# A nanobody against the N-terminal domain of RimO

A lone tryptophan sits beside a helix lined with acidic side chains, marking one edge of this binding site. The target is the MTTase N-terminal domain of RimO, the ribosomal protein uS12 methylthiotransferase, from Chlamydia pneumoniae.

Target sequence: NKIHFISLGCSRNLVDSEVMLGILLKAGYESTNEIEDADYLILNTCAFLKSARDEAKDYLDHLIDVKKENAKIIVTGCMTSNHKDELKPWMSHIHYLLGSGDVENILSAIESRES

Starting nanobody: QVQLVETGGGLVQPGGSLRLSCTASGYTERGVKDNWVRQAPGKGLEWLSGIYKGTGSKYYVDSVKGRFTISRDNAKNTLYLQMNSLQPDDTAVYFCARRAIPTSTYRLVNYWGQGTQVTVSS

This is the structural model for those sequences.
Amino acid sequence: NKIHFISLGCSRNLVDSEVMLGILLKAGYESTNEIEDADYLILNTCAFLKSARDEAKDYLDHLIDVKKENAKIIVTGCMTSNHKDELKPWMSHIHYLLGSGDVENILSAIESRES
Amino acid sequence: QVQLVETGGGLVQPGGSLRLSCTASGYTERGVKDNWVRQAPGKGLEWLSGIYKGTGSKYYVDSVKGRFTISRDNAKNTLYLQMNSLQPDDTAVYFCARRAIPTSTYRLVNYWGQGTQVTVSS
């Protein structure tokens, strides 16, 4: 199973993405740098500014458009906690919302049957 | 090279309607969100409406809700703005803008058309 990370916003989100990537690699997942090749797509969002929230929405919609059929999208980062209502138009396409403080739970999120 | 061309502007009386079109030609990167923006005389740019390619979700600024309708024909690579109940303060140059993410860079880029004039006057 192949994974791809899109990390938006500040360097803190990048650090969190690196932690989650490490967890998944240790669990036997493979990394890919192509959206269309991934079985799991992890979007790590920033919500501090409206422009950051707009960027997150743009990337999320893009992933829905170009991903493999049955690829699963996990959204994490600040939007999952503080601006979840803004994700409503995309919610049916999101496999799991992982809270910004829950980076160690990324493996459970990917393997969850529930969103 | 992407080129966006707006058409359909013109002179219309208050209460009238116009339909603007924006056609992309040349090499076209995958769009993420197409938008209409206007600039009235002596004013800055005002975002009016947007439509997402993935979900088809549509958004409008409050001042045009119920009067303007955004739509897209993907087969023709054409964005539309149906404008009804036009008033003099809708007079502006109207631009289409495409927000895209090239597969090679994954960085958001914006493309703009040259604009079409809409004048609402009796």
């Amino acid at each position: 199973n192949k994974i791809h990370f899109i990390s938006l916003g500040c360097s803190r989100n990048l650090v969190d993405s690196e932690v989650m990537l490490g967890i998944l690699l240790k669990a036997g997942y493979e990394s890919t740098n192509e959206i269309e090749d991934a079985d799991y797509l992890i979007l790590n969002t920033c919500a501090f500014l409206k422009s950051a929230r707009d960027e997150a929405k743009d990337y999320l919609d893009h992933l829905i458009d170009v991903k493999k059929e049955n690829a699963k999208i996990i959204v994490t980062g600040c939007m999952t906690s503080n601006h979840k209502d803004e994700l409503k138009p995309w919610m049916s396409h999101i496999h799991y919302l992982l809270g910004s403080g829950d980076v160690e739970n990324i493996l459970s999120a990917i393997e969850s049957r529930e969103s | 090279q992407v080129q966006l061309v707006e058409t359909g502007g013109g002179l219309v009386q208050p209460g009238g309607s116009l339909r603007l079109s924006c056609t992309a030609s040349g090499y076209t990167e995958r769009g993420v969100k197409d938008n209409w923006v206007r600039q009235a005389p002596g004013k800055g740019l005002e975002w009016l409406s947007g439509i997402y390619k993935g979900t088809g979700s549509k958004y409008y600024v409050d001042s045009v809700k119920g009067r303007f309708t955004i739509s897209r024909d993907n087969a023709k690579n054409t964005l539309y703005l149906q404008m009804n109940s036009l008033q003099p303060d809708d007079t502006a140059v109207y631009f289409c803008a495409r927000r895209a993410i090239p597969t090679s860079t994954y960085r958001l880029v914006n493309y703009w058309g040259q604009g079409t004039q809409v004048t609402v006057s009796s």

All structures and binding outcomes here are computational estimates, and none has been measured. Numbering runs sequentially along each chain and follows no antibody scheme.

At the start, the binder's CDR2 lies against target Lys57, Asp58, Asp61, Asp65 and that tryptophan, Trp90. CDR3 covers target Ile35, Tyr59 and His62, while CDR1 reaches Glu36 and Val66. Each variant is made from the running best, initially this design.

## CDR2 and CDR3 along the acidic helix

Tyr52→Arg + Tyr59→Trp, both in the binder's CDR2, is predicted to be strongly damaging. Tyr52 lies across target Lys57, Asp58, Asp61 and Trp90 and hydrogen-bonds to Asp58, whereas binder Tyr59 only grazes target Pro89 and Trp90. The variant cannot be placed reliably. Losing the well-seated ring is the likelier cause, though neither change is isolated.

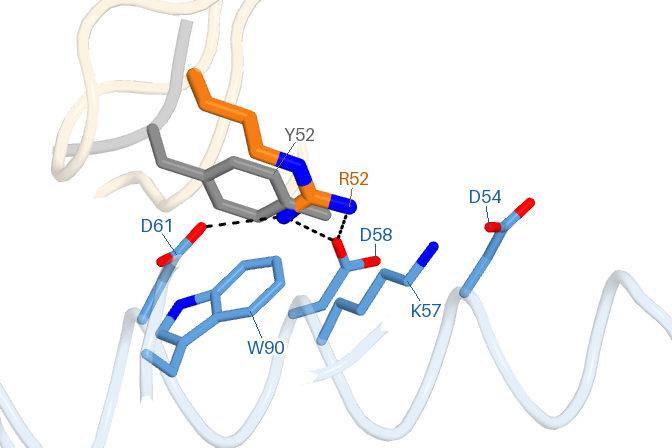
Tyr52→Arg, with the old side chain gray, the new one orange, and target residues including Asp58, Asp61 and Trp90 blue. Throughout, dashed lines are the polar contacts of just the one model drawn; a bond that most other predictions lack is treated as absent in the text.

Tyr52→Arg + Thr55→Leu + Leu108→Arg is predicted to be damaging. Besides the tyrosine, it replaces a threonine that hydrogen-bonds to target Asp61 and a CDR3 leucine resting on target Glu55, Asp58 and Tyr59. No dependable pose emerges, which suggests that positive charge alone does not satisfy this acidic surface.

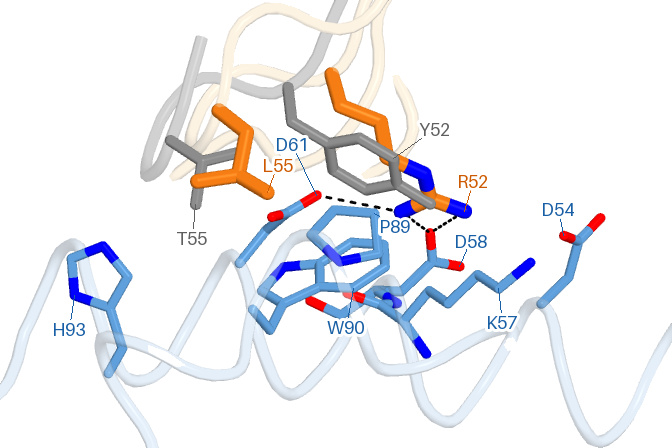
Tyr52→Arg and Thr55→Leu beside target Asp58, Asp61, Pro89 and Trp90.

For Ile101→Thr in CDR3, the prediction is severe damage. The isoleucine sits against the rings of target Tyr59 and His62, and with threonine the binding mode becomes uncertain. This patch probably needs more nonpolar surface than the smaller, hydroxyl-bearing side chain offers.

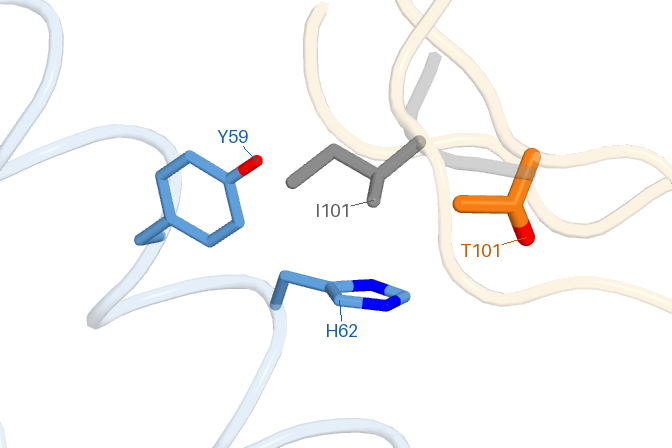
Ile101→Thr next to target Tyr59 and His62.

Gly54→Val in CDR2 is predicted to be highly advantageous and becomes the running best. The backbone hydrogen bond to target Asp61 remains, and the new side chain meets Asp61, Ile64 and Asp65, apparently filling space that glycine leaves empty. Nearby, binder Thr55 and Ser57 settle against target Pro89, although Thr55 loses its side-chain hydrogen bond to Asp61.

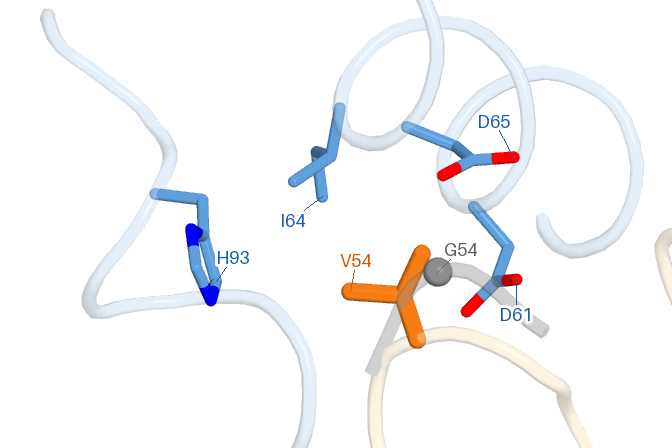
Gly54→Val with target Asp61, Ile64, Asp65 and His93.

Val54→Ile is predicted to be tolerated, with no clear gain, so valine stays. Isoleucine keeps the same backbone bond and touches the same target residues. Valine seems already large enough to cover them.

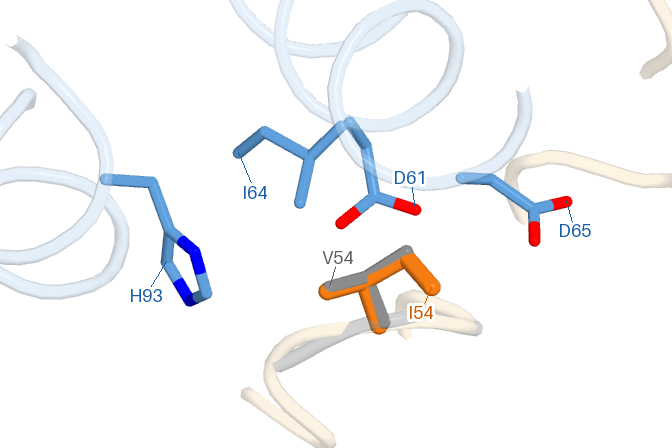
Val54→Ile facing target Asp61, Ile64 and Asp65.

## The flanks at target Glu36 and Trp90

Thr103→Tyr + Tyr106→Pro in CDR3 is also tolerated in the prediction, and is not kept. Position 103 goes from brushing target Glu36 to having no stable partner. Proline gives up Tyr106's hydrogen bonds with target Asn33, Ile35 and Tyr59 and its packing against Ile35, leaving only a faint touch on Tyr59. The contacts do not explain why this costs so little.

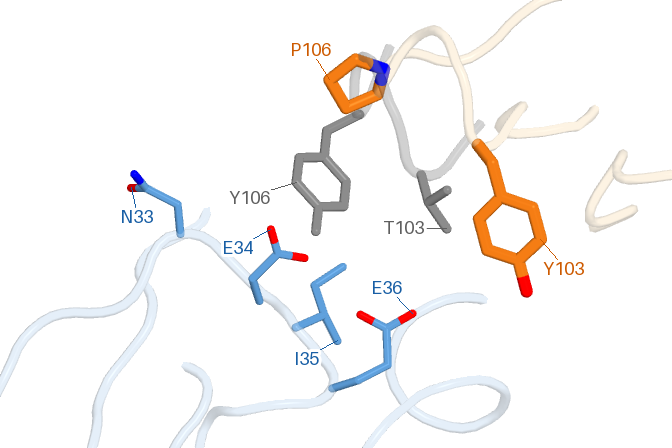
Thr103→Tyr and Tyr106→Pro near target Asn33, Glu34, Ile35 and Glu36.

Thr55→Ala + Thr103→Arg is predicted to be advantageous, and both changes are carried forward. Alanine retains the backbone bond to target Asp61 and the contact with Trp90, while arginine turns a glancing approach to target Glu36 into a salt bridge. Binder Lys53 gains a backbone hydrogen bond to Asp61, and binder Tyr106 a hydrogen bond to Glu36. The new charge pair is an attractive explanation, but alanine may contribute too.

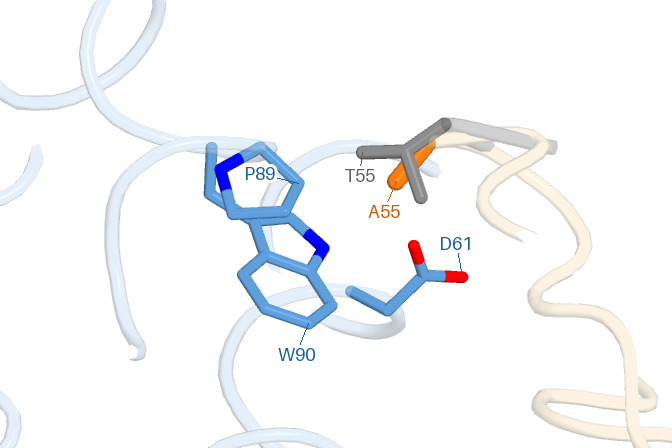
Thr55→Ala beside target Asp61, Pro89 and Trp90.

Val54→Ile + Arg103→Thr + Tyr106→Arg is computed to be tolerated, leaving the running best unchanged. Target Glu36 loses its salt bridges with binder Arg103 and Arg30, but Arg106 pairs with target Glu34, and Arg30 switches to target Asp65. With position 54 packing as before, one set of charge pairs may be compensating for another.

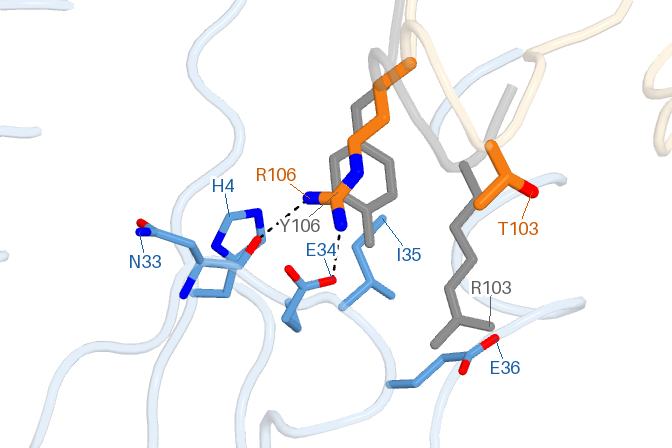
Arg103→Thr and Tyr106→Arg with target Asn33, Glu34, Ile35 and Glu36.

Heavy damage is predicted for Val54→Asn + Ala55→Asn + Tyr106→Ile. Polar amides replace the nonpolar groups against target Ile64 and Trp90, and position 106 loses the hydroxyl available to target Glu34 and Glu36. There is no trustworthy pose to inspect. Since other variants replace Tyr106 at little cost, suspicion falls mainly on the CDR2 pair.

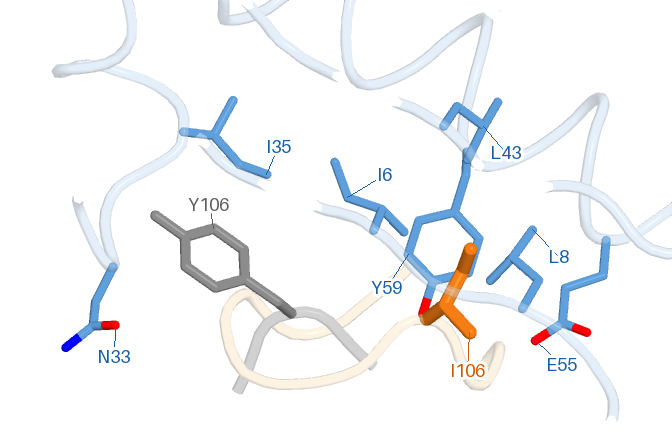
Tyr106→Ile, laid onto the earlier design's pose, near target Asn33, Ile35 and Tyr59.

## CDR1 and CDR2 around target Asp61 and Asp65

Lys53→Ser is predicted to be strongly damaging. Serine keeps the backbone bond to target Asp61 but loses lysine's packing and salt bridge with Asp65. Binder Arg30 moves to Asp65, leaving target Glu36 and His62, and binder Val32 comes off target Asp58. A long, positive side chain here probably both serves Asp65 and helps keep CDR1 in place.

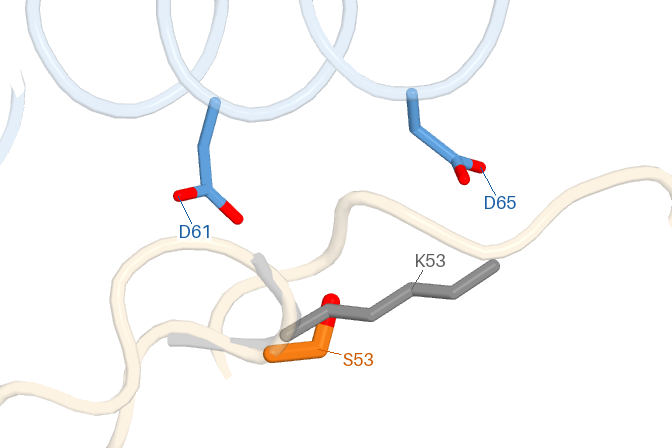
Lys53→Ser opposite target Asp61 and Asp65.

Arg30→Lys + Ala55→Arg comes out as very damaging in the calculation, with no convincing pose. Lysine preserves the charge but may not reproduce Arg30's contacts with target Glu36, His62 and Val66. Arginine at 55 may instead crowd the place where alanine meets target Trp90. Either or both could be responsible.

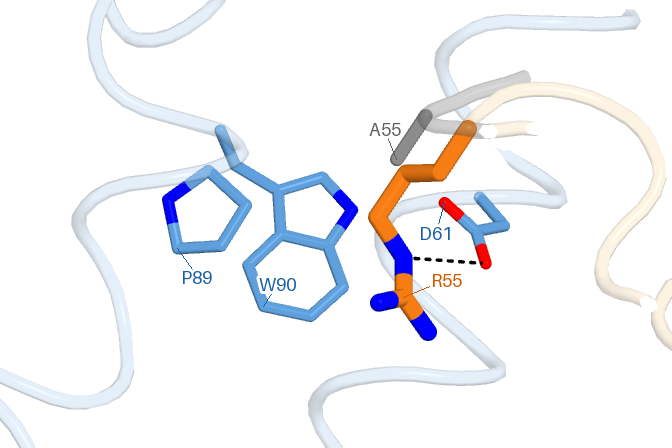
Ala55→Arg with target Asp61, Pro89 and Trp90.

Gly31→Pro + Val54→Ile + Asn110→Asp is predicted to be advantageous and takes over as the running best. The contacts offer little explanation: position 31 still skims target Asp65, 54 keeps its partners, 110 in CDR3 has no lasting contact, and binder Leu108 loses target Glu55. Since isoleucine alone makes little difference in the earlier variant, the benefit may be indirect, perhaps from proline stiffening CDR1.

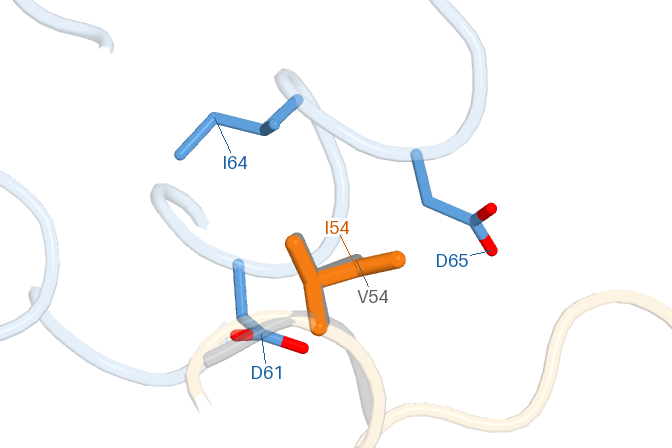
Val54→Ile alongside target Asp61, Ile64 and Asp65.

## The surface between target Asp58 and Pro89

Lys33→Arg + Ile54→Val + Ala55→Asn is expected to be severely damaging. Arg33 in CDR1 turns a marginal contact with target Asp58 into a salt bridge, but binder Leu108 leaves that aspartate. Valine packs as isoleucine does. Asn55 trades the backbone bond to target Asp61 for a hydrogen bond to the backbone of Pro89, which plausibly weakens CDR2's hold on the helix.

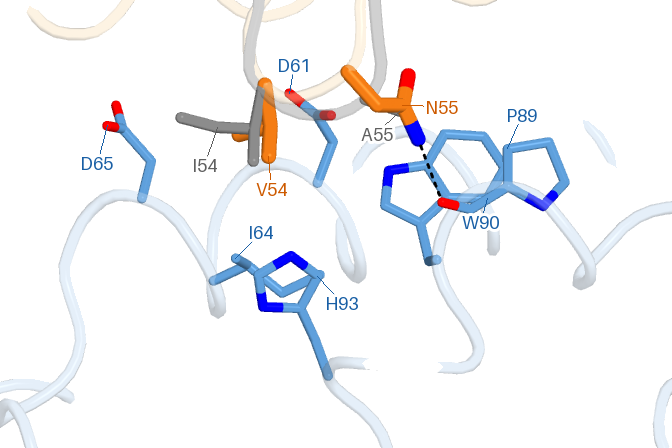
Ile54→Val and Ala55→Asn among target Asp61, Ile64, Pro89 and Trp90.

Ser57→Arg in CDR2 is predicted to be damaging. Serine rests on target Pro89, whereas arginine appears in a different overall pose, forming a salt bridge with target Glu55 and contacting Asp58 and Tyr59. These new interactions therefore belong to another, apparently poorer, arrangement and cannot be added to the old ones.

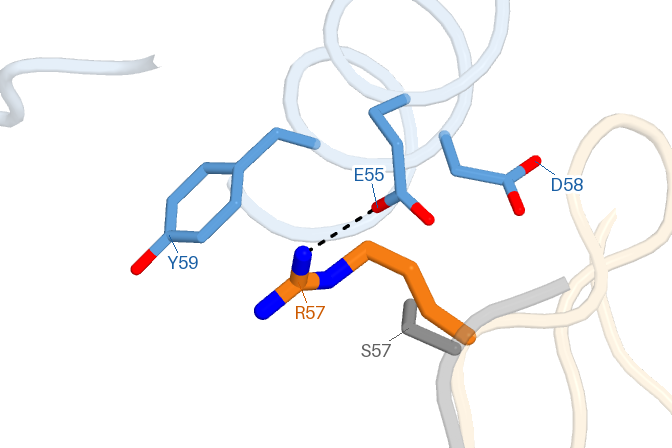
Ser57→Arg, with the old binder laid onto the new pose, near target Glu55, Asp58 and Tyr59.

With Tyr52→Arg + Ala55→Leu, the predicted damage is large. Arg52 still touches target Lys57 and Trp90 and forms salt bridges with Asp58 and Asp61, and Leu55 stays against Pro89 and Trp90. However, binder positions 54 and 55 both lose their backbone bonds to Asp61, and binder Lys53 and Ser57 lose packing. The new side chains seem to unseat the loop, at a cost the salt bridges do not repay.

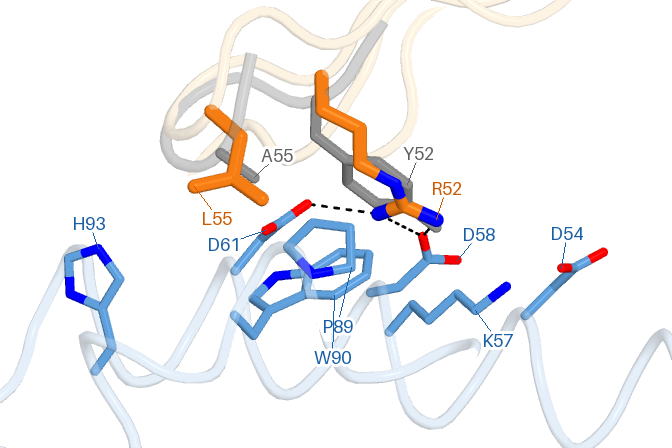
Tyr52→Arg and Ala55→Leu with target Lys57, Asp58, Asp61, Pro89 and Trp90.

Lys33→Asp + Arg99→Tyr + Ile101→Thr is predicted to be highly damaging, and its placement is unresolved. It removes Arg99's salt bridge to target Asp58, puts a negative charge near that aspartate, and shrinks the side chain against target Tyr59 and His62. Threonine at 101 is very costly alone, so the share of the other changes is unknown.

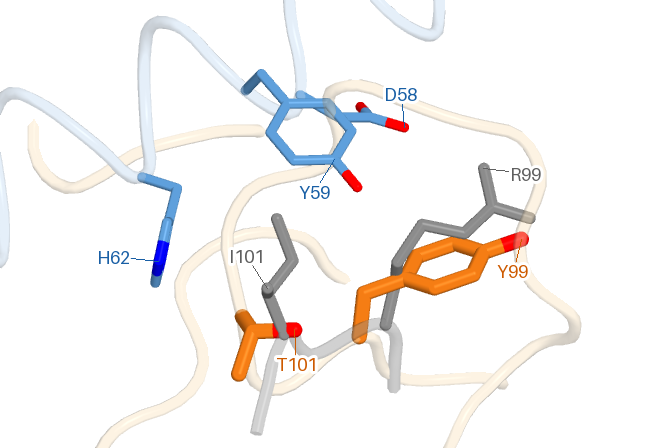
Arg99→Tyr and Ile101→Thr, laid onto the earlier design's pose, beside target Asp58, Tyr59 and His62.

The modelled effect of Ala55→Met + Ser57→Tyr + Tyr59→Asp is damaging. Methionine keeps the backbone bond to target Asp61 and reaches His93, and the new tyrosine covers target Pro89 and Trp90, while binder Asp59 finds no steady partner. Binder Lys53 and Leu108 lose their packing against target Asp65 and Asp58, respectively. Extra bulk at this edge may disturb the fit along the helix.

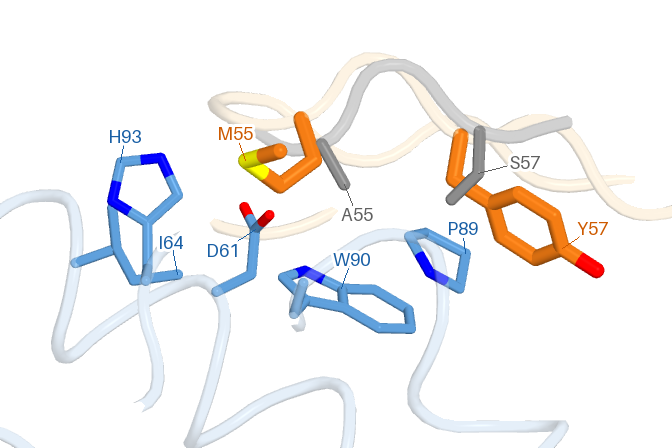
Ala55→Met and Ser57→Tyr near target Asp61, Pro89, Trp90 and His93.

Ile54→Val + Ser57→Ala is predicted to be tolerated, and the running best stands. Valine preserves the contacts with target Asp61, Ile64 and Asp65, and alanine meets target Pro89 as serine does, suggesting that the hydroxyl is dispensable.

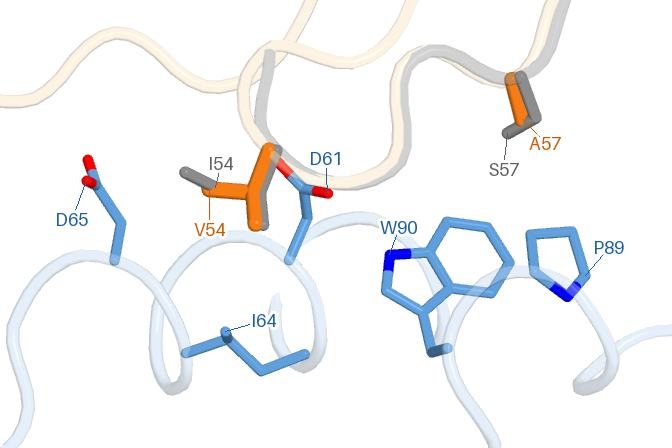
Ile54→Val and Ser57→Ala with target Asp61, Ile64, Asp65 and Pro89.

## The whole interface

The best design overall carries Gly31→Pro + Gly54→Ile + Thr55→Ala + Thr103→Arg + Asn110→Asp. Its interface is confidently modelled, and it is predicted to bind far better than the start.

Final sequence: QVQLVETGGGLVQPGGSLRLSCTASGYTERPVKDNWVRQAPGKGLEWLSGIYKIAGSKYYVDSVKGRFTISRDNAKNTLYLQMNSLQPDDTAVYFCARRAIPRSTYRLVDYWGQGTQVTVSS

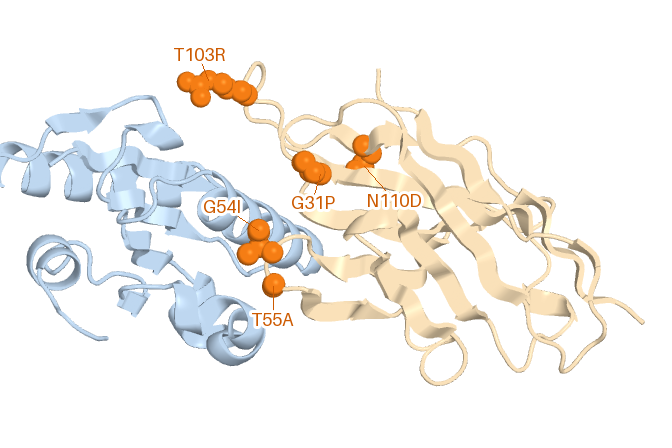
The final complex, with the target pale blue, the binder pale orange, and side chains that differ from the start as orange spheres.

The predictions favor a CDR2 seated closely on the acidic helix, with the backbone of binder residues 53 to 55 hydrogen-bonded to target Asp61. Single changes give the clearest preferences: valine or isoleucine at 54 against target Ile64, lysine at 53 for target Asp65, and a hydrophobic isoleucine at 101 against target Tyr59 and His62. Combined changes suggest keeping the aromatic Tyr52 and small residues at 55 and 57, beside target Pro89 and Trp90.

Around this core, binder Arg30, Arg99 and Arg103 pair with target carboxylates, and Leu108 adds nonpolar packing. Positions 103 and 106 appear comparatively forgiving. The predictions argue against small polar replacements at 53 or 101, bulky residues at 55 or 57, and extra salt bridges that come at the expense of CDR2's close fit.